# Side-chain swaps in an antibody Fv against a four-helix bundle

The target was a bacterial four-helix bundle protein. Its site spanned helices and adjoining loops, mixing hydrophobic side chains with amides and lysines.

Target sequence: MKRQLFKNYSYQFDKNERKLITTFCKQVVGQMNGDERFYGDIRAYNSIIEKLNSGAEEVKLTKEEKTKLVLQLKENIKHIRKTMEKSWFIKRWLYKSMLGQYINILSTHFEE

Starting Fv: VH: QVQLVQSGAEVKKPGASVKVSCKASGYDFTDYYINWVRQATGQGLEWMGWINAELGRTGYAQKFQGRVTMTRNTSISTAYMELSSLRSEDTAVYYCARRPKVVPLNFLDFWGQGTTVTVSS VL: QSVLTQPPSVSAAPGQKVTISCSGSSSNIGSFAVSWYQQLPGTAPKLLIYDNSIRASGIPDRFSGSKSGTSATLGITGLQTGDEADYYCGTRDDSRSGGTVFGGGTKLTVL

Here is the predicted structure of the unmutated complex.
Amino acid sequence: MKRQLFKNYSYQFDKNERKLITTFCKQVVGQMNGDERFYGDIRAYNSIIEKLNSGAEEVKLTKEEKTKLVLQLKENIKHIRKTMEKSWFIKRWLYKSMLGQYINILSTHFEE
Amino acid sequence: QVQLVQSGAEVKKPGASVKVSCKASGYDFTDYYINWVRQATGQGLEWMGWINAELGRTGYAQKFQGRVTMTRNTSISTAYMELSSLRSEDTAVYYCARRPKVVPLNFLDFWGQGTTVTVSS
Amino acid sequence: QSVLTQPPSVSAAPGQKVTISCSGSSSNIGSFAVSWYQQLPGTAPKLLIYDNSIRASGIPDRFSGSKSGTSATLGITGLQTGDEADYYCGTRDDSRSGGTVFGGGTKLTVL
């Protein structure tokens, strides 16, 4: 049995999911810029953005890209839940909508 | 309720530094970023940088890179902005404002009252 | 100059309607949500509109926001003298710092 050293994960994201993931990755990159520890992460998220903008129906993510995206989506879900429980100054329905969208991406495409 | 209360006005000479404080209350300080925005008399708003209150990580506008330092003390829910090598064009009102940590939200929902910094020789 | 372009001033009579434009690019308004801020004379800015079109808590429904392509618009109907203020649009840019960019501001005069 050969070890699988290179694995890509294939996904078909609809138009709204592509826009959501693209905006998400761009914002995450902005929060990481200027910190050398995240240069690899920044490259991975920029690669995801480029793949989503390529127009290809099927998006192929590397293991690293998939892993980083899933982790960051989960961290954002955690922040949404915490903020909703502690504060309502931003309209709660916006948080619920965002939460639902991120959970649906994880459950639909990443088996989370 | 949510409040951001800033330190009092400062008068400085060119070449000095100023440190403005921003004390948060009415919410969990570590759940938000604090942004710093300044406004010279008769001018528009100019973003200076952000600090992640939980982690202490920062992102600075390129214009201020090397002159600005943003810090916080989570035990007293206070953020700080220090600007060094002051010049007369740094005369402005300096605001702190809070931003959600939730991606992709990028708006400043509560602002401090402002701190006037005057730089004159 | 400002990354986002706003008219420097607008004016209208009480009870009338104005719109304030905010013009940007694909690296800012085209990619990120827009917020609007009101700055009454001598005060700190106050959030009016976030996420392109959602009114902040306590903001009356005569304030509205919209976005199309790389431009955003703040609408104010039923103008009151108390609406005289400077108005700023803000959003994010694809900059390396991940911060906020503001328009140059629009002074609203109610005549």
């Amino acid at each position: 049995m050969k070890r699988q050293l290179f694995k890509n994960y294939s996904y078909q994201f609809d138009k709204n999911e592509r826009k959501l993931i693209t905006t998400f990755c761009k914002q995450v990159v902005g929060q990481m810029n200027g910190d050398e520890r995240f240069y690899g992460d920044i490259r991975a998220y920029n690669s995801i953005i480029e793949k989503l903008n390529s127009g290809a129906e099927e998006v192929k993510l590397t293991k690293e890209e998939k892993t980083k995206l899933v982790l960051q989506l989960k961290e954002n879900i955690k922040h949404i839940r915490k903020t909703m429980e502690k504060s309502w100054f931003i309209k709660r329905w916006l948080y619920k909508s965002m939460l639902g969208q991120y959970i649906n991406i994880l459950s639909t495409h990443f088996e989370e | 309720q949510v409040q951001l209360v800033q330190s009092g006005a400062e008068v400085k000479k060119p070449g000095a530094s100023v440190k403005v404080s921003c004390k948060a209350s009415g919410y969990d300080f570590t759940d938000y970023y604090i942004n710093w925005v300044r406004q010279a008399t008769g001018q528009g708003l100019e973003w200076m940088g952000w600090i992640n209150a939980e982690l202490g990580r920062t992102g600075y506008a390129q214009k201020f890179q090397g002159r600005v330092t943003m810090t916080r003390n989570t035990s007293i829910s206070t953020a700080y902005m220090e600007l060094s090598s002051l010049r007369s064009e740094d005369t402005a009102v300096y605001y702190c404002a809070r931003r959600p940590k939730v991606v992709p939200l990028n708006f400043l929902d509560f602002w401090g009252q402002g701190t006037t910094v005057t730089v004159s020789s | 100059q400002s990354v986002l372009t706003q008219p420097p001033s607008v004016s209208a009579a009480p009870g009338q309607k104005v719109t304030i434009s905010c013009s940007g690019s694909s690296s800012n308004i085209g990619s990120f949500a827009v917020s609007w801020y009101q700055q009454l004379p001598g005060t700190a800015p106050k959030l009016l509109i976030y996420d392109n079109s959602i009114r902040a808590s306590g903001i009356p429904d005569r304030f509205s926001g919209s976005k199309s392509g790389t431009s955003a618009t703040l609408g104010i109907t039923g103008l009151q003298t108390g609406d005289e203020a400077d108005y700023y649009c803000g959003t994010r840019d694809d900059s390396r710092s991940g911060g906020t960019v503001f328009g140059g501001g629009t002074k609203l005069t109610v005549l």

Numbering is sequential along each chain. All structures and changes in binding came from a computational model, and none was measured.

## Step 1: light-chain Y50W

Framework Tyr50 lay against target Ile90 and Leu94 and hydrogen-bonded to the Lys91 backbone. Tryptophan was predicted to be deleterious. No reliable pose emerged, but extra bulk and loss of the hydroxyl were plausible causes.

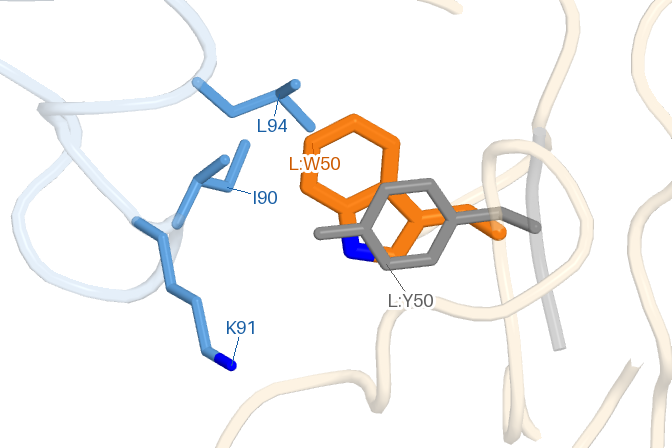
Light-chain Y50W beside target Ile90, Lys91 and Leu94, with the old side chain gray, the new orange and the target blue. Throughout, dashed lines are the polar contacts of just the one model drawn; a bond that most other predictions lack is treated as absent in the text.

## Step 2: light-chain R55W

Arg55 in CDR-L2 only grazed target Lys91. The swap was predicted to be neutral and was not kept. Although contacts shifted elsewhere, tryptophan remained just as peripheral, which probably explained the tolerance.

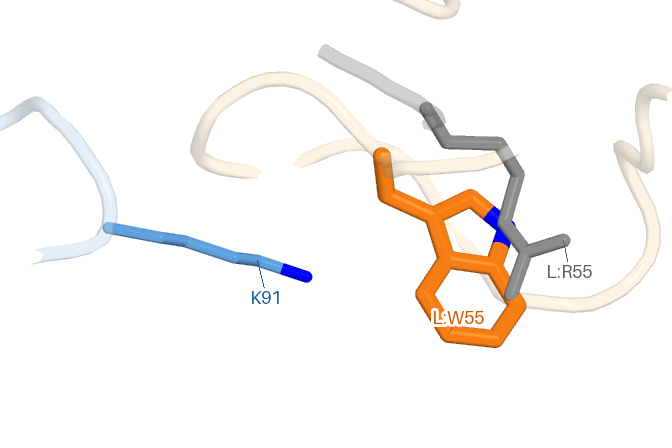
Light-chain R55W near target Lys91.

## Step 3: heavy-chain V102P and V103L

In CDR-H3, Val102 touched target His79, Ile80 and Tyr95. Val103 touched target Phe24, Gln27 and Asn76, and its backbone hydrogen-bonded to Asn76 and Tyr102. The modelled interface improved, and this variant became the working design.

Proline traded target Tyr95 for Thr83, while leucine kept valine's partners, perhaps filling the space more fully. This step alone could not divide the credit.

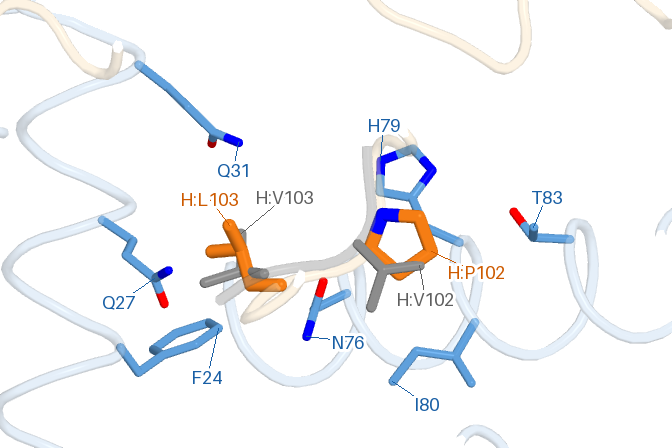
Heavy-chain V102P and V103L among target Phe24, Gln27, Asn76, His79, Ile80 and Thr83.

## Step 4: heavy-chain L103P

Leu103 combined packing around target Phe24 with backbone hydrogen bonds to Asn76 and Tyr102. Proline was predicted to be severely harmful. The complex could not be modelled confidently, but proline has no backbone NH and probably disrupted that bonding.

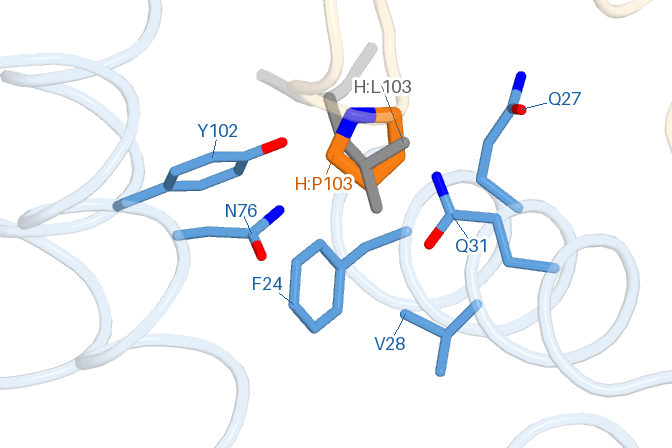
Heavy-chain L103P with target Phe24, Asn76 and Tyr102.

## Step 5: heavy-chain Y33S and R98Q

Tyr33 in CDR-H1 packed against and hydrogen-bonded to target Gln31, while Arg98 in CDR-H3 scarcely reached target Phe89. The pair was far inferior by the score and gave no dependable pose. Losing the ring, altering support for CDR-H3, or both could have been responsible.

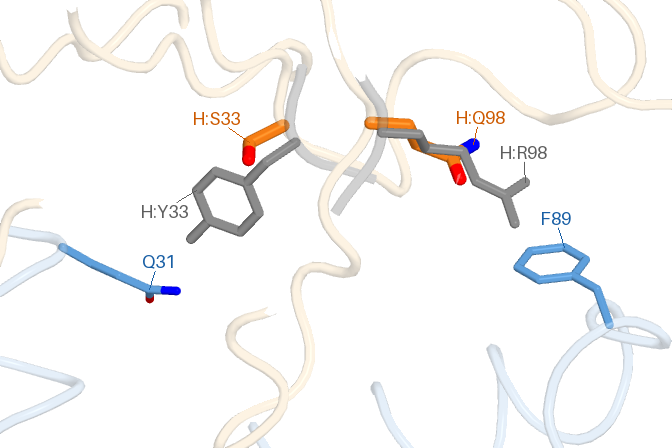
Heavy-chain Y33S and R98Q with target Gln31 and Phe89.

## Step 6: heavy-chain L103V

Leu103, lying against target Phe24, Gln27 and Asn76, reverted to valine while heavy-chain Pro102 stayed. The modelled interface deteriorated. Valine kept the same partners, but heavy-chain Pro102 lost target Thr83, and heavy-chain Pro104 lost its backbone bond to target Gln27. Leucine's longer reach therefore probably contributed in step 3.

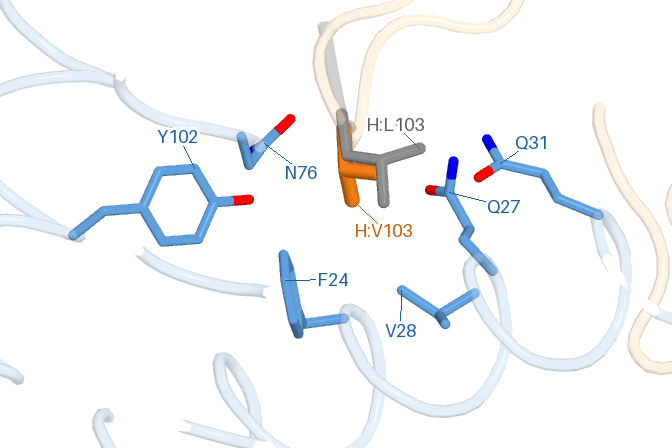
Heavy-chain L103V beside target Phe24, Gln27 and Asn76.

## Step 7: heavy-chain L103V and F110L

The same reversion was paired with a swap at CDR-H3 Phe110, which rested on target Phe89. Together they were predicted to be strongly deleterious, and the pose was uncertain. Because L103V alone had cost less, the aromatic pairing appeared to matter, at least alongside valine.

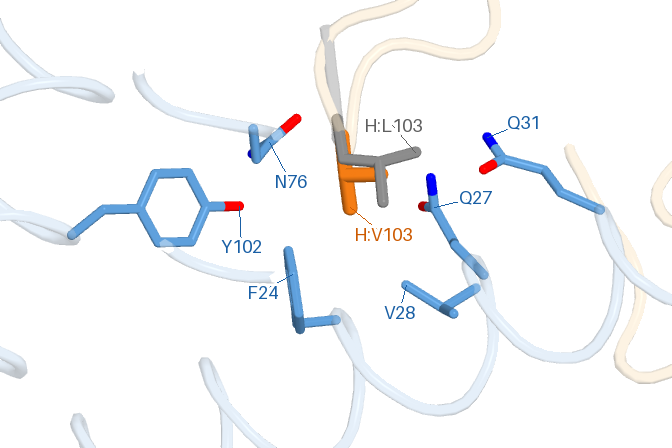
Heavy-chain L103V with target Phe24, Gln27 and Tyr102.

## Step 8: light-chain S31D

Ser31 in CDR-L1 only brushed target Thr23 and Lys26. Aspartate was predicted to be beneficial and joined the working design. It formed salt bridges with target Lys19 and Lys26, suggesting that a negative charge suited this positive stretch of helix.

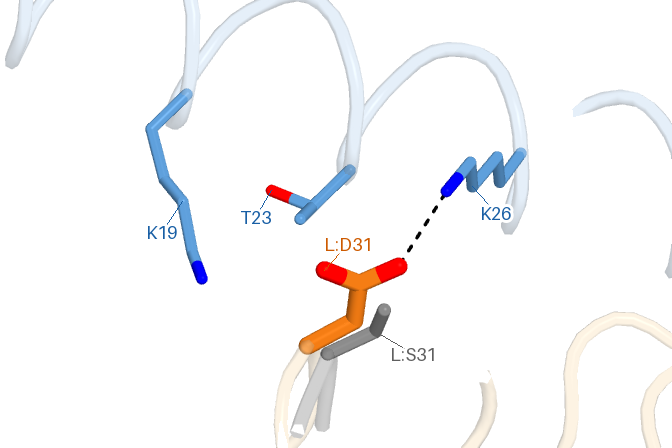
Light-chain S31D near target Lys19, Thr23 and Lys26.

## Step 9: heavy-chain Y33K and P102L

Tyr33 hydrogen-bonded to target Gln31, and Pro102 met target His79, Ile80 and Thr83. The modelled interface deteriorated sharply, leaving no trustworthy pose. Loss of the tyrosine or crowding by leucine might have been the cause, but their effects could not be separated.

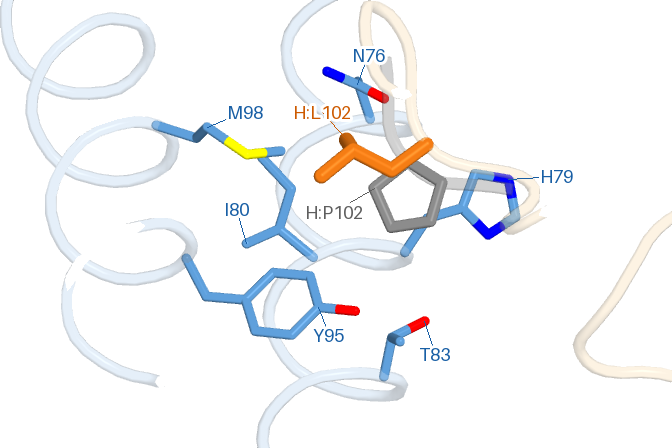
Heavy-chain P102L, laid onto the earlier design's pose, near target His79, Ile80 and Thr83.

## Step 10: heavy-chain Y33H and P104S

Tyr33 again began bonded to target Gln31. Pro104 touched target Met98 and Tyr102, and its backbone bonded to Gln27. The swaps were predicted to be very harmful, with no convincing pose. Histidine may have fallen short of tyrosine's partner, or serine may have loosened the loop.

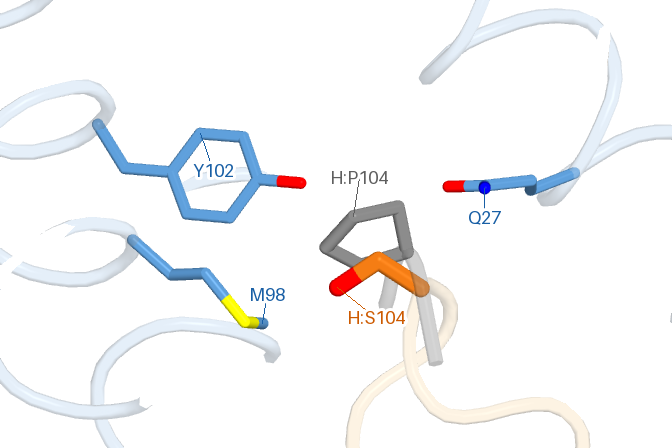
Heavy-chain P104S with target Gln27, Met98 and Tyr102.

## Step 11: light-chain Y50F

Tyr50 contacted target Ile90 and Leu94 and bonded to the Lys91 backbone. Phenylalanine was inferior by the score. It preserved the ring's packing but lost the hydrogen bond, suggesting a need for the hydroxyl, which tryptophan had also lacked.

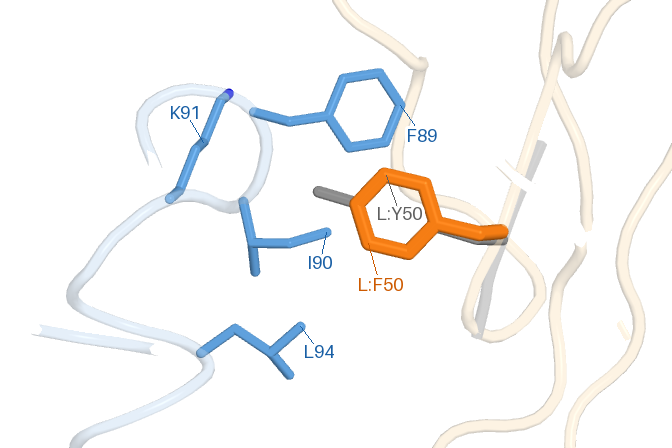
Light-chain Y50F beside target Ile90, Lys91 and Leu94.

## Step 12: light-chain R92Y

Arg92 in CDR-L3 leaned on target Gln27, having lost its hydrogen bonds to the target backbone in step 3. Tyrosine was predicted to be highly beneficial and was carried forward.

The ring kept the Gln27 contact. Elsewhere, hydrogen bonds appeared from heavy-chain Arg57 to the target Gln31 backbone and from the light-chain Ser97 backbone to target Asn33. Removing a positive charge near target Lys26 may also have helped.

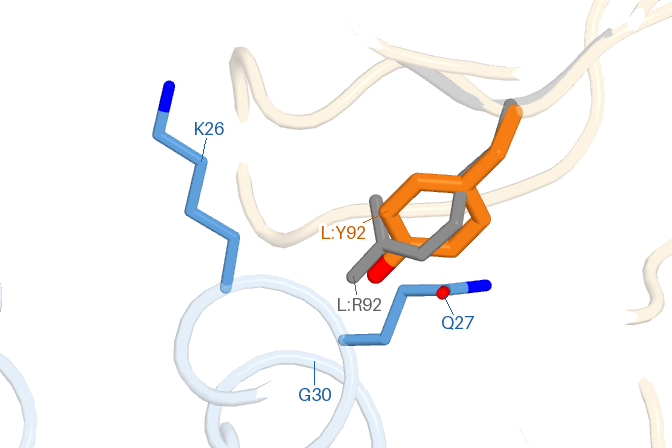
Light-chain R92Y near target Lys26, Gln27 and Gly30.

## Step 13: heavy-chain L103P

Leu103 now touched target Phe24 and Gln27, retaining its backbone bonds to Asn76 and Tyr102. Proline was again far inferior by the score. This time a pose was available, and it lacked the Asn76 hydrogen bond, consistent with a need for the backbone NH.

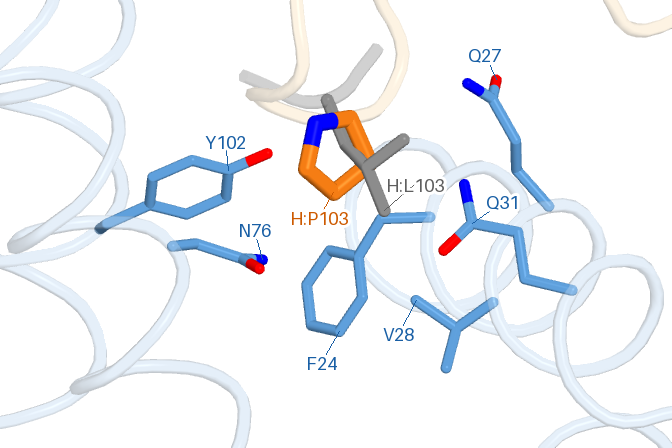
Heavy-chain L103P among target Phe24, Gln27, Asn76 and Tyr102.

## Step 14: heavy-chain L103V

Leu103, still against target Phe24 and Gln27, was shortened in the updated working design. Valine was once more predicted to be harmful. The contacts were unchanged and did not explain the result, although a looser fit was possible.

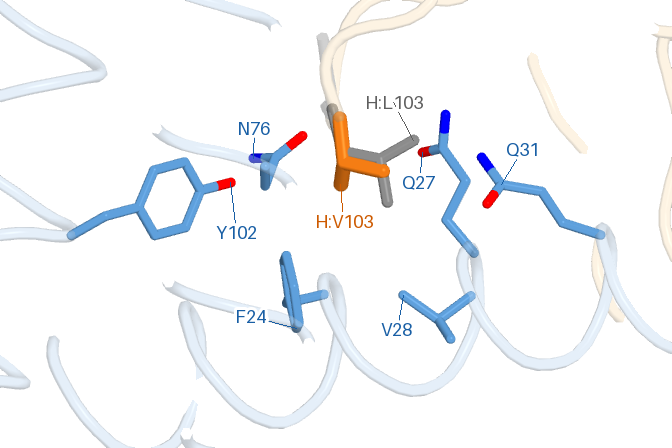
Heavy-chain L103V with target Phe24, Gln27 and Val28.

## Step 15: heavy-chain P102A

Pro102 sat against target His79 and Ile80. Alanine was predicted to be harmless but was not adopted. It kept both contacts, implying that a small side chain sufficed without proline's ring.

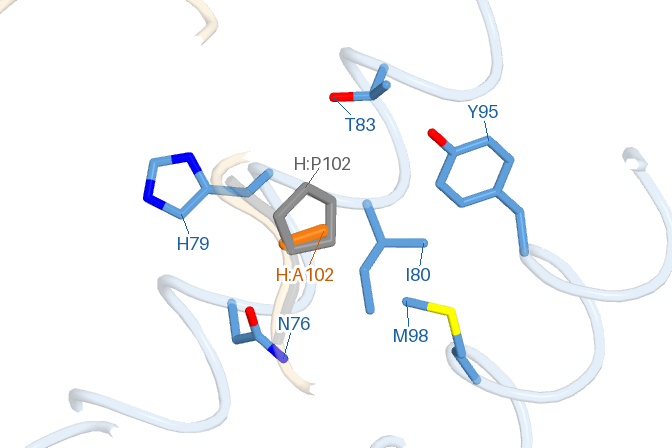
Heavy-chain P102A beside target His79 and Ile80.

## Step 16: heavy-chain L105F

Leu105 in CDR-H3 nestled against target Tyr95 and Met98. The swap was predicted to be neutral, so leucine stayed. Phenylalanine additionally reached target Ile90 and Leu94, but losses elsewhere, including the contact of heavy-chain Pro104 with target Met98, may have offset this.

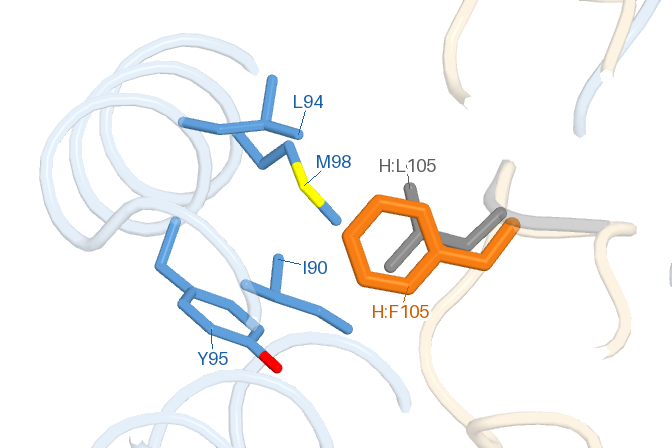
Heavy-chain L105F among target Ile90, Leu94, Tyr95 and Met98.

## Step 17: heavy-chain D31Y

Asp31 in CDR-H1 formed salt bridges with target Lys82 and Lys86. Tyrosine was about equal by the score and was not retained. Both bridges vanished, as did that between heavy-chain Asp28 and target Lys86, while packing against Lys82 remained. The bridges may have contributed little, or the ring may have compensated.

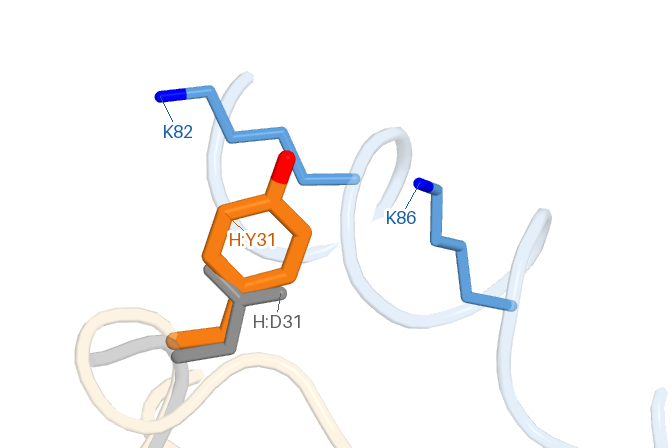
Heavy-chain D31Y near target Lys82 and Lys86.

## The final design

The best design carried heavy-chain V102P and V103L with light-chain S31D and R92Y. It was far superior to the start by the score, and its interface was predicted with confidence.

Final Fv: VH: QVQLVQSGAEVKKPGASVKVSCKASGYDFTDYYINWVRQATGQGLEWMGWINAELGRTGYAQKFQGRVTMTRNTSISTAYMELSSLRSEDTAVYYCARRPKPLPLNFLDFWGQGTTVTVSS VL: QSVLTQPPSVSAAPGQKVTISCSGSSSNIGDFAVSWYQQLPGTAPKLLIYDNSIRASGIPDRFSGSKSGTSATLGITGLQTGDEADYYCGTYDDSRSGGTVFGGGTKLTVL

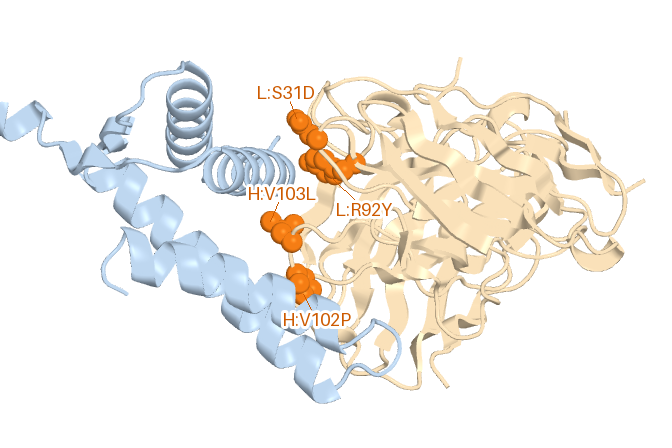
The final complex, with the target pale blue, the binder pale orange and side chains differing from the start as orange spheres.

## What the target wanted

In the heavy chain, the predictions favored a hydrophobic CDR-H3 tip, with Leu103 against target Phe24 and its backbone free to hydrogen-bond. Position 102 accepted proline or alanine, and 105 leucine or phenylalanine. Heavy-chain Phe110 seemed worth preserving, as did Tyr33 and Pro104, although all three were changed only in paired swaps.

In the light chain, the predictions favored tyrosine at 92 against target Gln27, an acidic residue at 31 facing target Lys19 and Lys26, and tyrosine at 50 for both packing and hydrogen bonding. They argued against phenylalanine or tryptophan at light-chain 50, and against valine or especially proline at heavy-chain 103.